# Redesigning a minibinder for the nitrite reductase small subunit

Our target was the small subunit of nitrite reductase (NADH) from Halobacteria.

Target sequence: MADQTNRGAGVSRVVGSTDEISKGEPLVVDVDDEEIAVFYEDGEYFAVNNVCPHQGGPLGEGKVEDKCVYCPWHGWGFDIESGDHPHSDHSVETYSVTVEGDEIRVER

Starting binder: SNFDFEIYLHLFERKGKLRYVLAIEEVDKNGNEYHVVIVAKTPEEVLEKLRAEEKLPPEVIEEIAEEVAKELAKLQ

Folding the sequences together gives this model.
Amino acid sequence: MADQTNRGAGVSRVVGSTDEISKGEPLVVDVDDEEIAVFYEDGEYFAVNNVCPHQGGPLGEGKVEDKCVYCPWHGWGFDIESGDHPHSDHSVETYSVTVEGDEIRVER
Amino acid sequence: SNFDFEIYLHLFERKGKLRYVLAIEEVDKNGNEYHVVIVAKTPEEVLEKLRAEEKLPPEVIEEIAEEVAKELAKLQ
């Protein structure tokens, strides 16, 4: 008799390798039809939804400084660890990132 | 202005760090859109980084810099 286990949330996807990303140069990937911006900053990895909640600008094309990303359209800044925009109620969704060897994995 | 651009200039503060944020949208004569974001600690640094920007032609940069300088003066 086959044993069925429900394994849902927590499944990670390989989205790239560590040599595809560097400080201040995010990697934009498609995970289950959503664009996600992945950041490498001073030994840490972070991931946020690529869509700026202000008017939809591409956060992964933005400026990264001091663990904030600034949207290229209007310069809205978001903390890449928490997803918060400190001057409003807006935020971006964040995702867990793990690295195994040289593989970058993102969990939705 | 001979060029098609918009600027957005504001102050941004997080964890006690205050920054000037300048976002630029420029459309060249062929209709290509360029987006530039500059983050700086002082008004002088905004202009310094803007004039070092390599995505846009120097003549475009100088015209943007004139407008940015006027907007920076209003914030001070």

Every structure and outcome here was predicted by computation, not measured.

## The first strand and its neighbors

Let's begin on the binder's first strand. Round 1 tried Y8F/F12H, where Tyr8 rested against target His74 and Phe12 sat among target Cys68, Tyr70, Gly77, Pro86 and His87. The pair underperformed the starting design in silico. Phe8 kept its contact, but His12 lost Cys68 and His87, and binder Glu13 lost its backbone hydrogen bond to His87. Perhaps the smaller, more polar ring filled that patch less well.

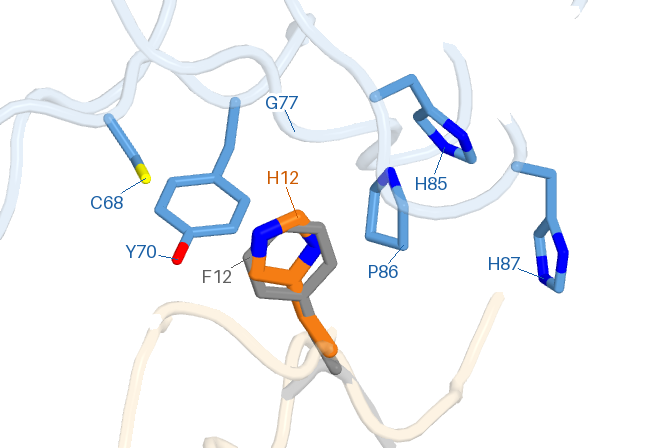
F12H, with the old side chain gray, the new one orange, and target residues, including Cys68, Tyr70 and His87, blue. Only one of the repeated predictions is pictured each time, with dashes for its possible hydrogen bonds; the text counts only contacts that most of the models share.

Round 2, H10T/F12S, replaced that same phenylalanine along with binder His10, which hydrogen-bonded to the backbone of target Gly75. Against the incumbent, our best design so far, this was computed to be unfavorable. Thr10 made no lasting contact and Ser12 only grazed target Tyr70, so both may have been too short.

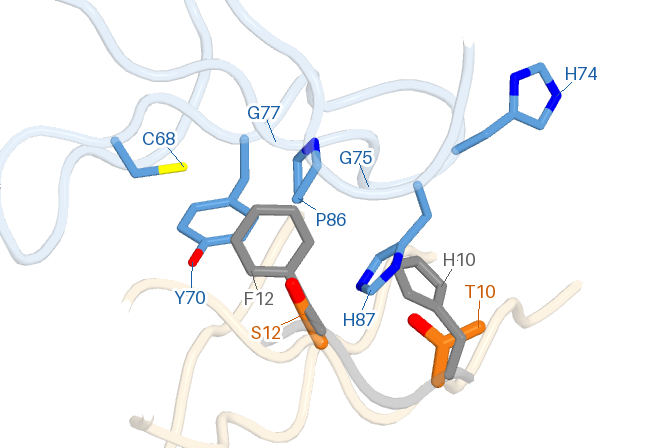
H10T/F12S near target Tyr70, Gly75 and His87.

Round 3 put H10Q/F12S at those same sites. This variant matched the incumbent in silico and was not kept. Ser12 still made little contact, but Gln10 hydrogen-bonded to the backbone of target His74. Only position 10 differed from round 2, suggesting that reaching the target backbone mattered.

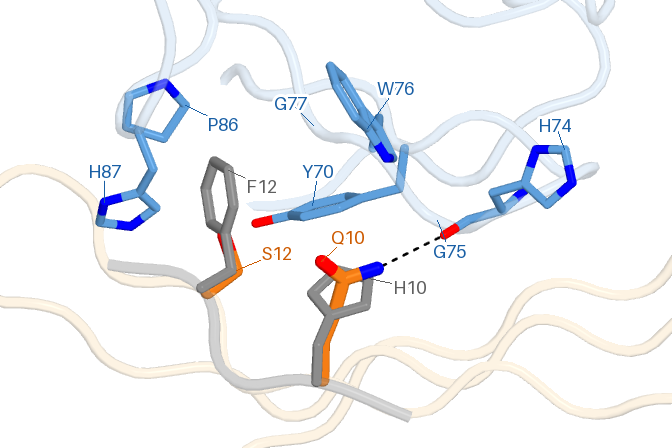
H10Q/F12S near target Tyr70, His74 and Gly75.

In round 4 came E13S/V39K. Binder Glu13 had its backbone bond to target His87, while Val39, on the third strand, lay against target Glu65 and Tyr70. The variant underperformed badly in silico. It could not be placed reliably on the target, so we had no contacts to explain why.

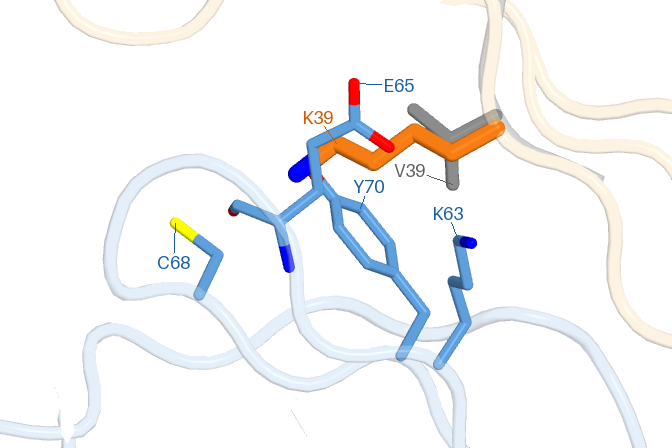
V39K, laid onto the earlier design's pose, near target Lys63, Glu65 and Tyr70.

Round 5 brought R14H/H35V. Binder Arg14 touched target Cys68 and formed a salt bridge with Asp79; binder His35 leaned on target Pro72 and Trp73. The pair outperformed the start in silico and became the incumbent. His14 kept Cys68, hydrogen-bonded to Asp79 and reached target Pro86, while binder Lys15 took up a salt bridge to Asp79. Val35 retained only Pro72. The gain plausibly arose around Asp79, although this round alone could not separate the replacements.

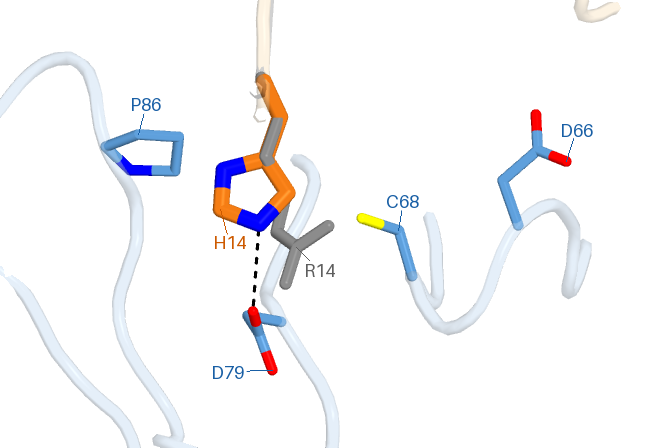
R14H beside target Cys68, Asp79 and Pro86.

## Around target His74, His87 and Asp66

Round 6, Y8A/E13D, changed the binder's ring against target His74 and its backbone partner for target His87. It was computed to be strongly unfavorable. Ala8 still touched His74, but Asp13 lost the hydrogen bond, and binder His14 lost target Pro86. Aspartate generally suits strands poorly, which may have unsettled this stretch.

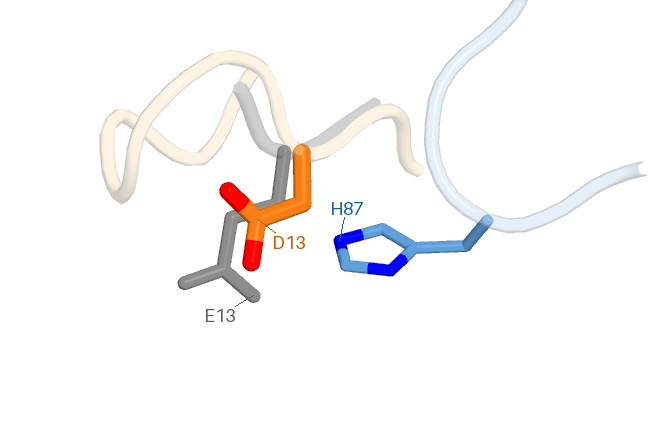
E13D beside target His87.

With F12L/R19A, round 7 altered binder Phe12, in its patch around target Tyr70, and binder Arg19, which paired with target Asp66. The computed result was about even, and the incumbent stayed. Leu12 touched only target His87, Ala19 merely brushed Tyr70, and binder Val37 gained target Gly62. The contacts did not explain why those losses cost so little.

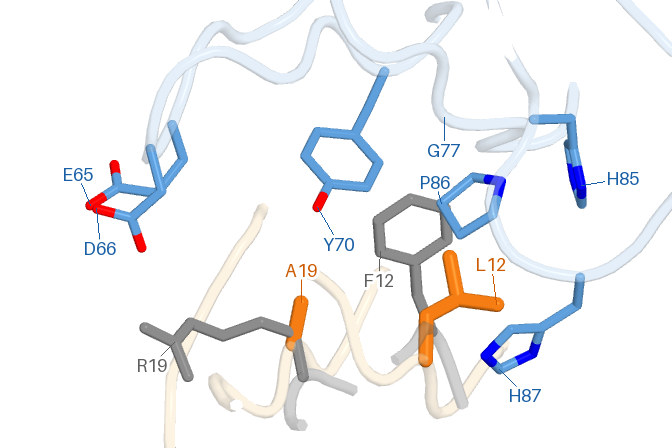
F12L/R19A near target Asp66, Tyr70 and His87.

Round 8 returned to the binder residues facing target His74 and His87 with Y8W/E13K. This was computed to be favorable, and both replacements were carried forward. Notice that the partners stayed the same: Trp8 met His74, and Lys13 kept the backbone bond to His87. A broader ring may have covered the histidine better, or lysine may have suited this acidic target; we could not tell which.

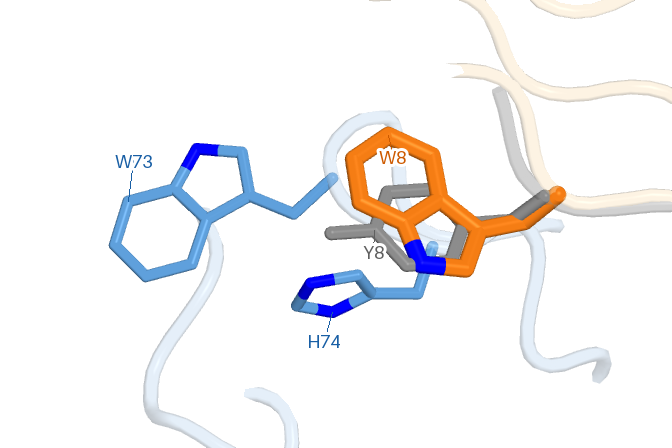
Y8W beside target Trp73 and His74.

Next, round 9 tested K13H/A23Y. Binder Lys13 held that backbone bond, and Ala23, on the second strand, sat against target His74. The design underperformed by a wide margin in silico. His13 preserved the bond and Tyr23 added target Trp73. Other contacts appeared too, but binder His10 lost its hydrogen bond to target Gly75, and binder Val39 lost target Glu65. The bulky tyrosine may have shifted how the sheet sat.

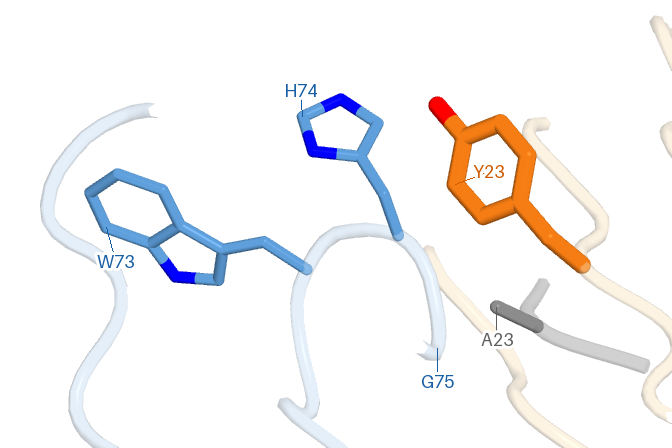
A23Y near target Trp73, His74 and Gly75.

Round 10 combined F12L/K17Q, replacing the binder's ring in the Tyr70 patch and a second-strand lysine that by then formed a salt bridge with target Asp66. The combination was computed to be highly unfavorable. Leu12 retained only target Tyr70 and Pro86, and Gln17 found no stable partner. Losing packing and charge pairing together probably outweighed a new bridge from binder Lys15 to target Glu81.

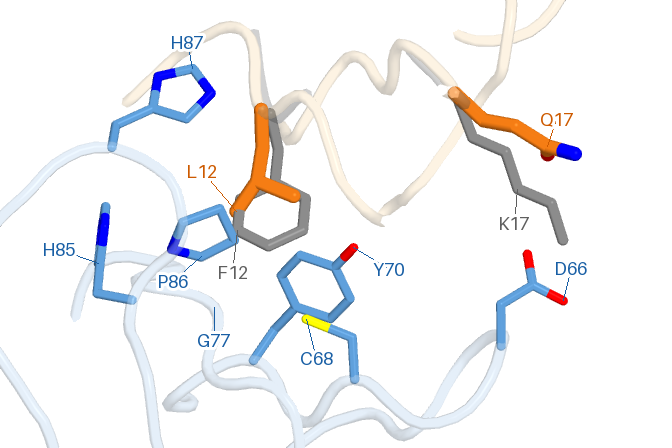
F12L/K17Q near target Asp66, Tyr70 and Pro86.

For round 11, the replacements were W8S/R19K, where binder Trp8 covered target His74 and binder Arg19 paired with target Asp66. In silico, this greatly underperformed the incumbent. Lys19 kept the salt bridge, whereas Ser8 scarcely reached His74, making the missing ring the likelier cause.

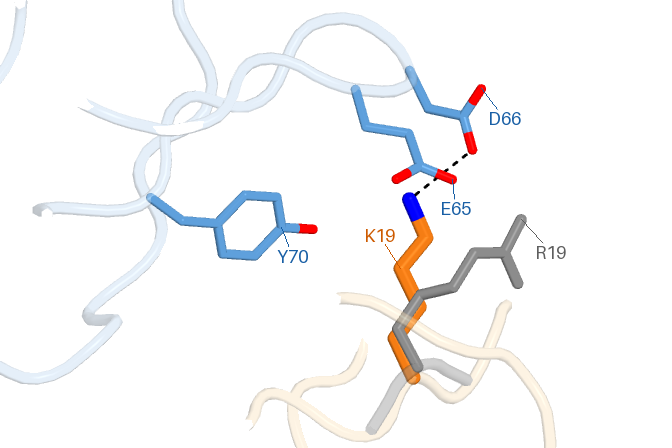
R19K near target Glu65, Asp66 and Tyr70.

## The target surface from Asp66 to Gly75

Round 12 made a single replacement, F12M, at the binder ring lying between target Tyr70 and His87. It was computed to be unfavorable. Met12 reached all the same partners, although binder His14 lost target Cys68. A flat, rigid ring presumably fitted here better than a flexible chain.

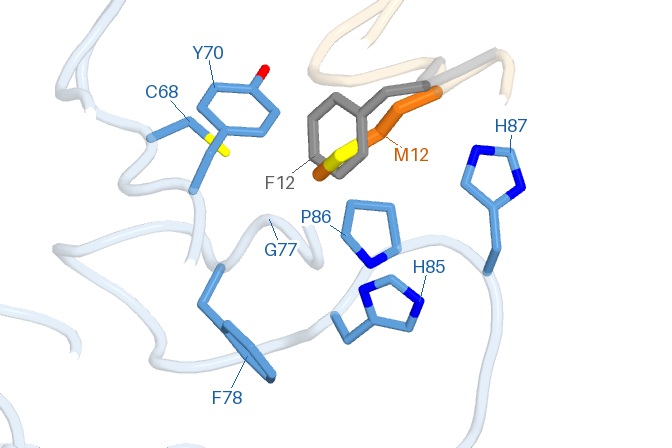
F12M among target Cys68, Tyr70, Pro86 and His87.

In round 13, V35H restored the binder's original residue where valine by then only skimmed target Pro72. It outperformed the incumbent in silico and took its place. His35 lay against target Pro72 and Trp73, and binder Val37 gained target Gly62. The ring seemed to span a surface that valine could not, which also pointed to R14H as the helpful half of round 5.

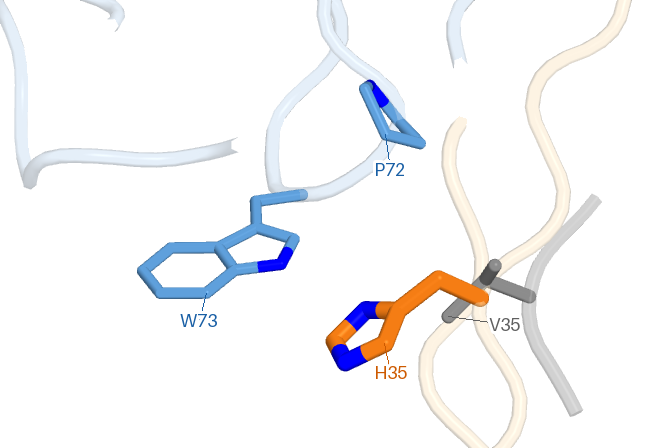
V35H beside target Pro72 and Trp73.

Round 14 tried F12L/K17R, with binder Phe12 still in the Tyr70 patch and binder Lys17 bridging to target Asp66. The variant underperformed severely in silico. Leu12 made only glancing contact with target Tyr70 and His87, and Arg17 traded the salt bridge for a hydrogen bond to the Asp66 backbone. Either loss could have contributed.

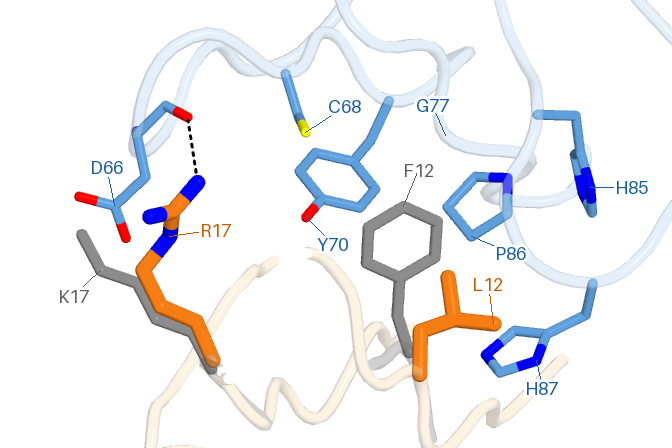
F12L/K17R near target Asp66, Tyr70 and His87.

Round 15 took up W8Q/V21H. Binder Trp8 lay on target His74, and Val21, on the second strand, nestled against target Tyr70 and Gly75. This was computed to be very unfavorable, and no trustworthy bound arrangement emerged. With no contacts to inspect, we could only suspect that polar side chains suited these packing sites poorly.

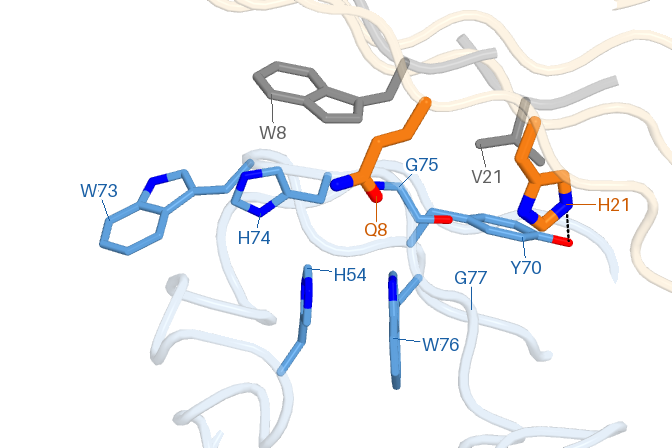
W8Q/V21H with target Tyr70, His74 and Gly75.

Round 16 tested K17R alone, at the binder lysine paired with target Asp66. It was computed to be roughly neutral, so lysine stayed. Arg17 kept the salt bridge and added a bond to the Asp66 backbone, so apparently either positive residue served. That implicated F12L, alone or in concert with arginine, in round 14's setback.

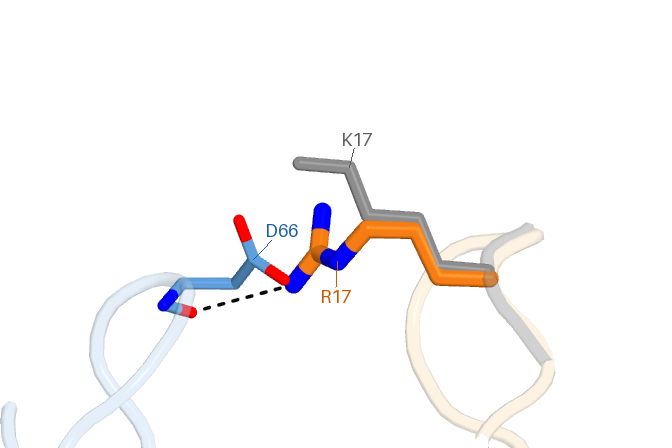
K17R beside target Asp66.

## The whole interface

The best design came from round 13 and carried Y8W/E13K/R14H. It far outperformed the starting binder in silico.

Its sequence: SNFDFEIWLHLFKHKGKLRYVLAIEEVDKNGNEYHVVIVAKTPEEVLEKLRAEEKLPPEVIEEIAEEVAKELAKLQ

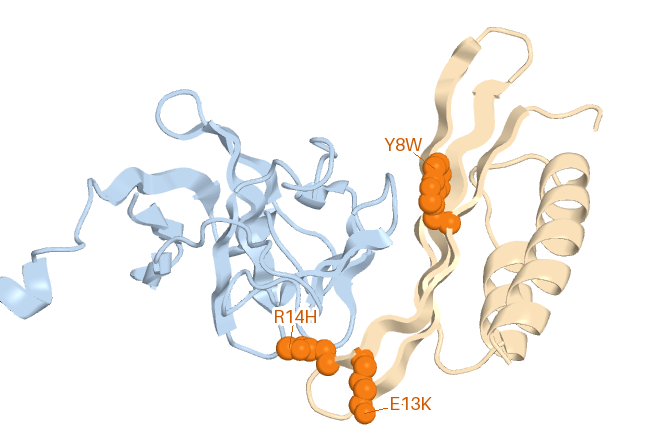
The final complex, with the target pale blue, the binder pale orange, and side chains that differ from the start as orange spheres.

So what did this target want from a binder? On the first strand, the predictions favored a large aromatic at position 8 against target His74, and a histidine or glutamine at 10 that could reach the target backbone. At 12 they favored phenylalanine for the patch around target Tyr70, Pro86 and His87, although two paired replacements removed it without clear cost. Lysine at 13, with its backbone bonded to His87, and histidine at 14, facing target Asp79, both accompanied gains. Like tryptophan at 8, neither was tested alone.

Across the rest of the binder, the predictions favored positive side chains at 15 and 17 near target Asp79 and Asp66, with the charge at 19 seemingly more dispensable. They preferred histidine to valine at 35, over target Pro72 and Trp73, and retained compact nonpolar residues at 21, 23, 37 and 39.

The warnings came from paired replacements and so remained tentative. The predictions favored avoiding small or polar nonaromatic residues at binder position 8, aspartate at 13, bulk at 23, and polar or charged groups at 21 and 39.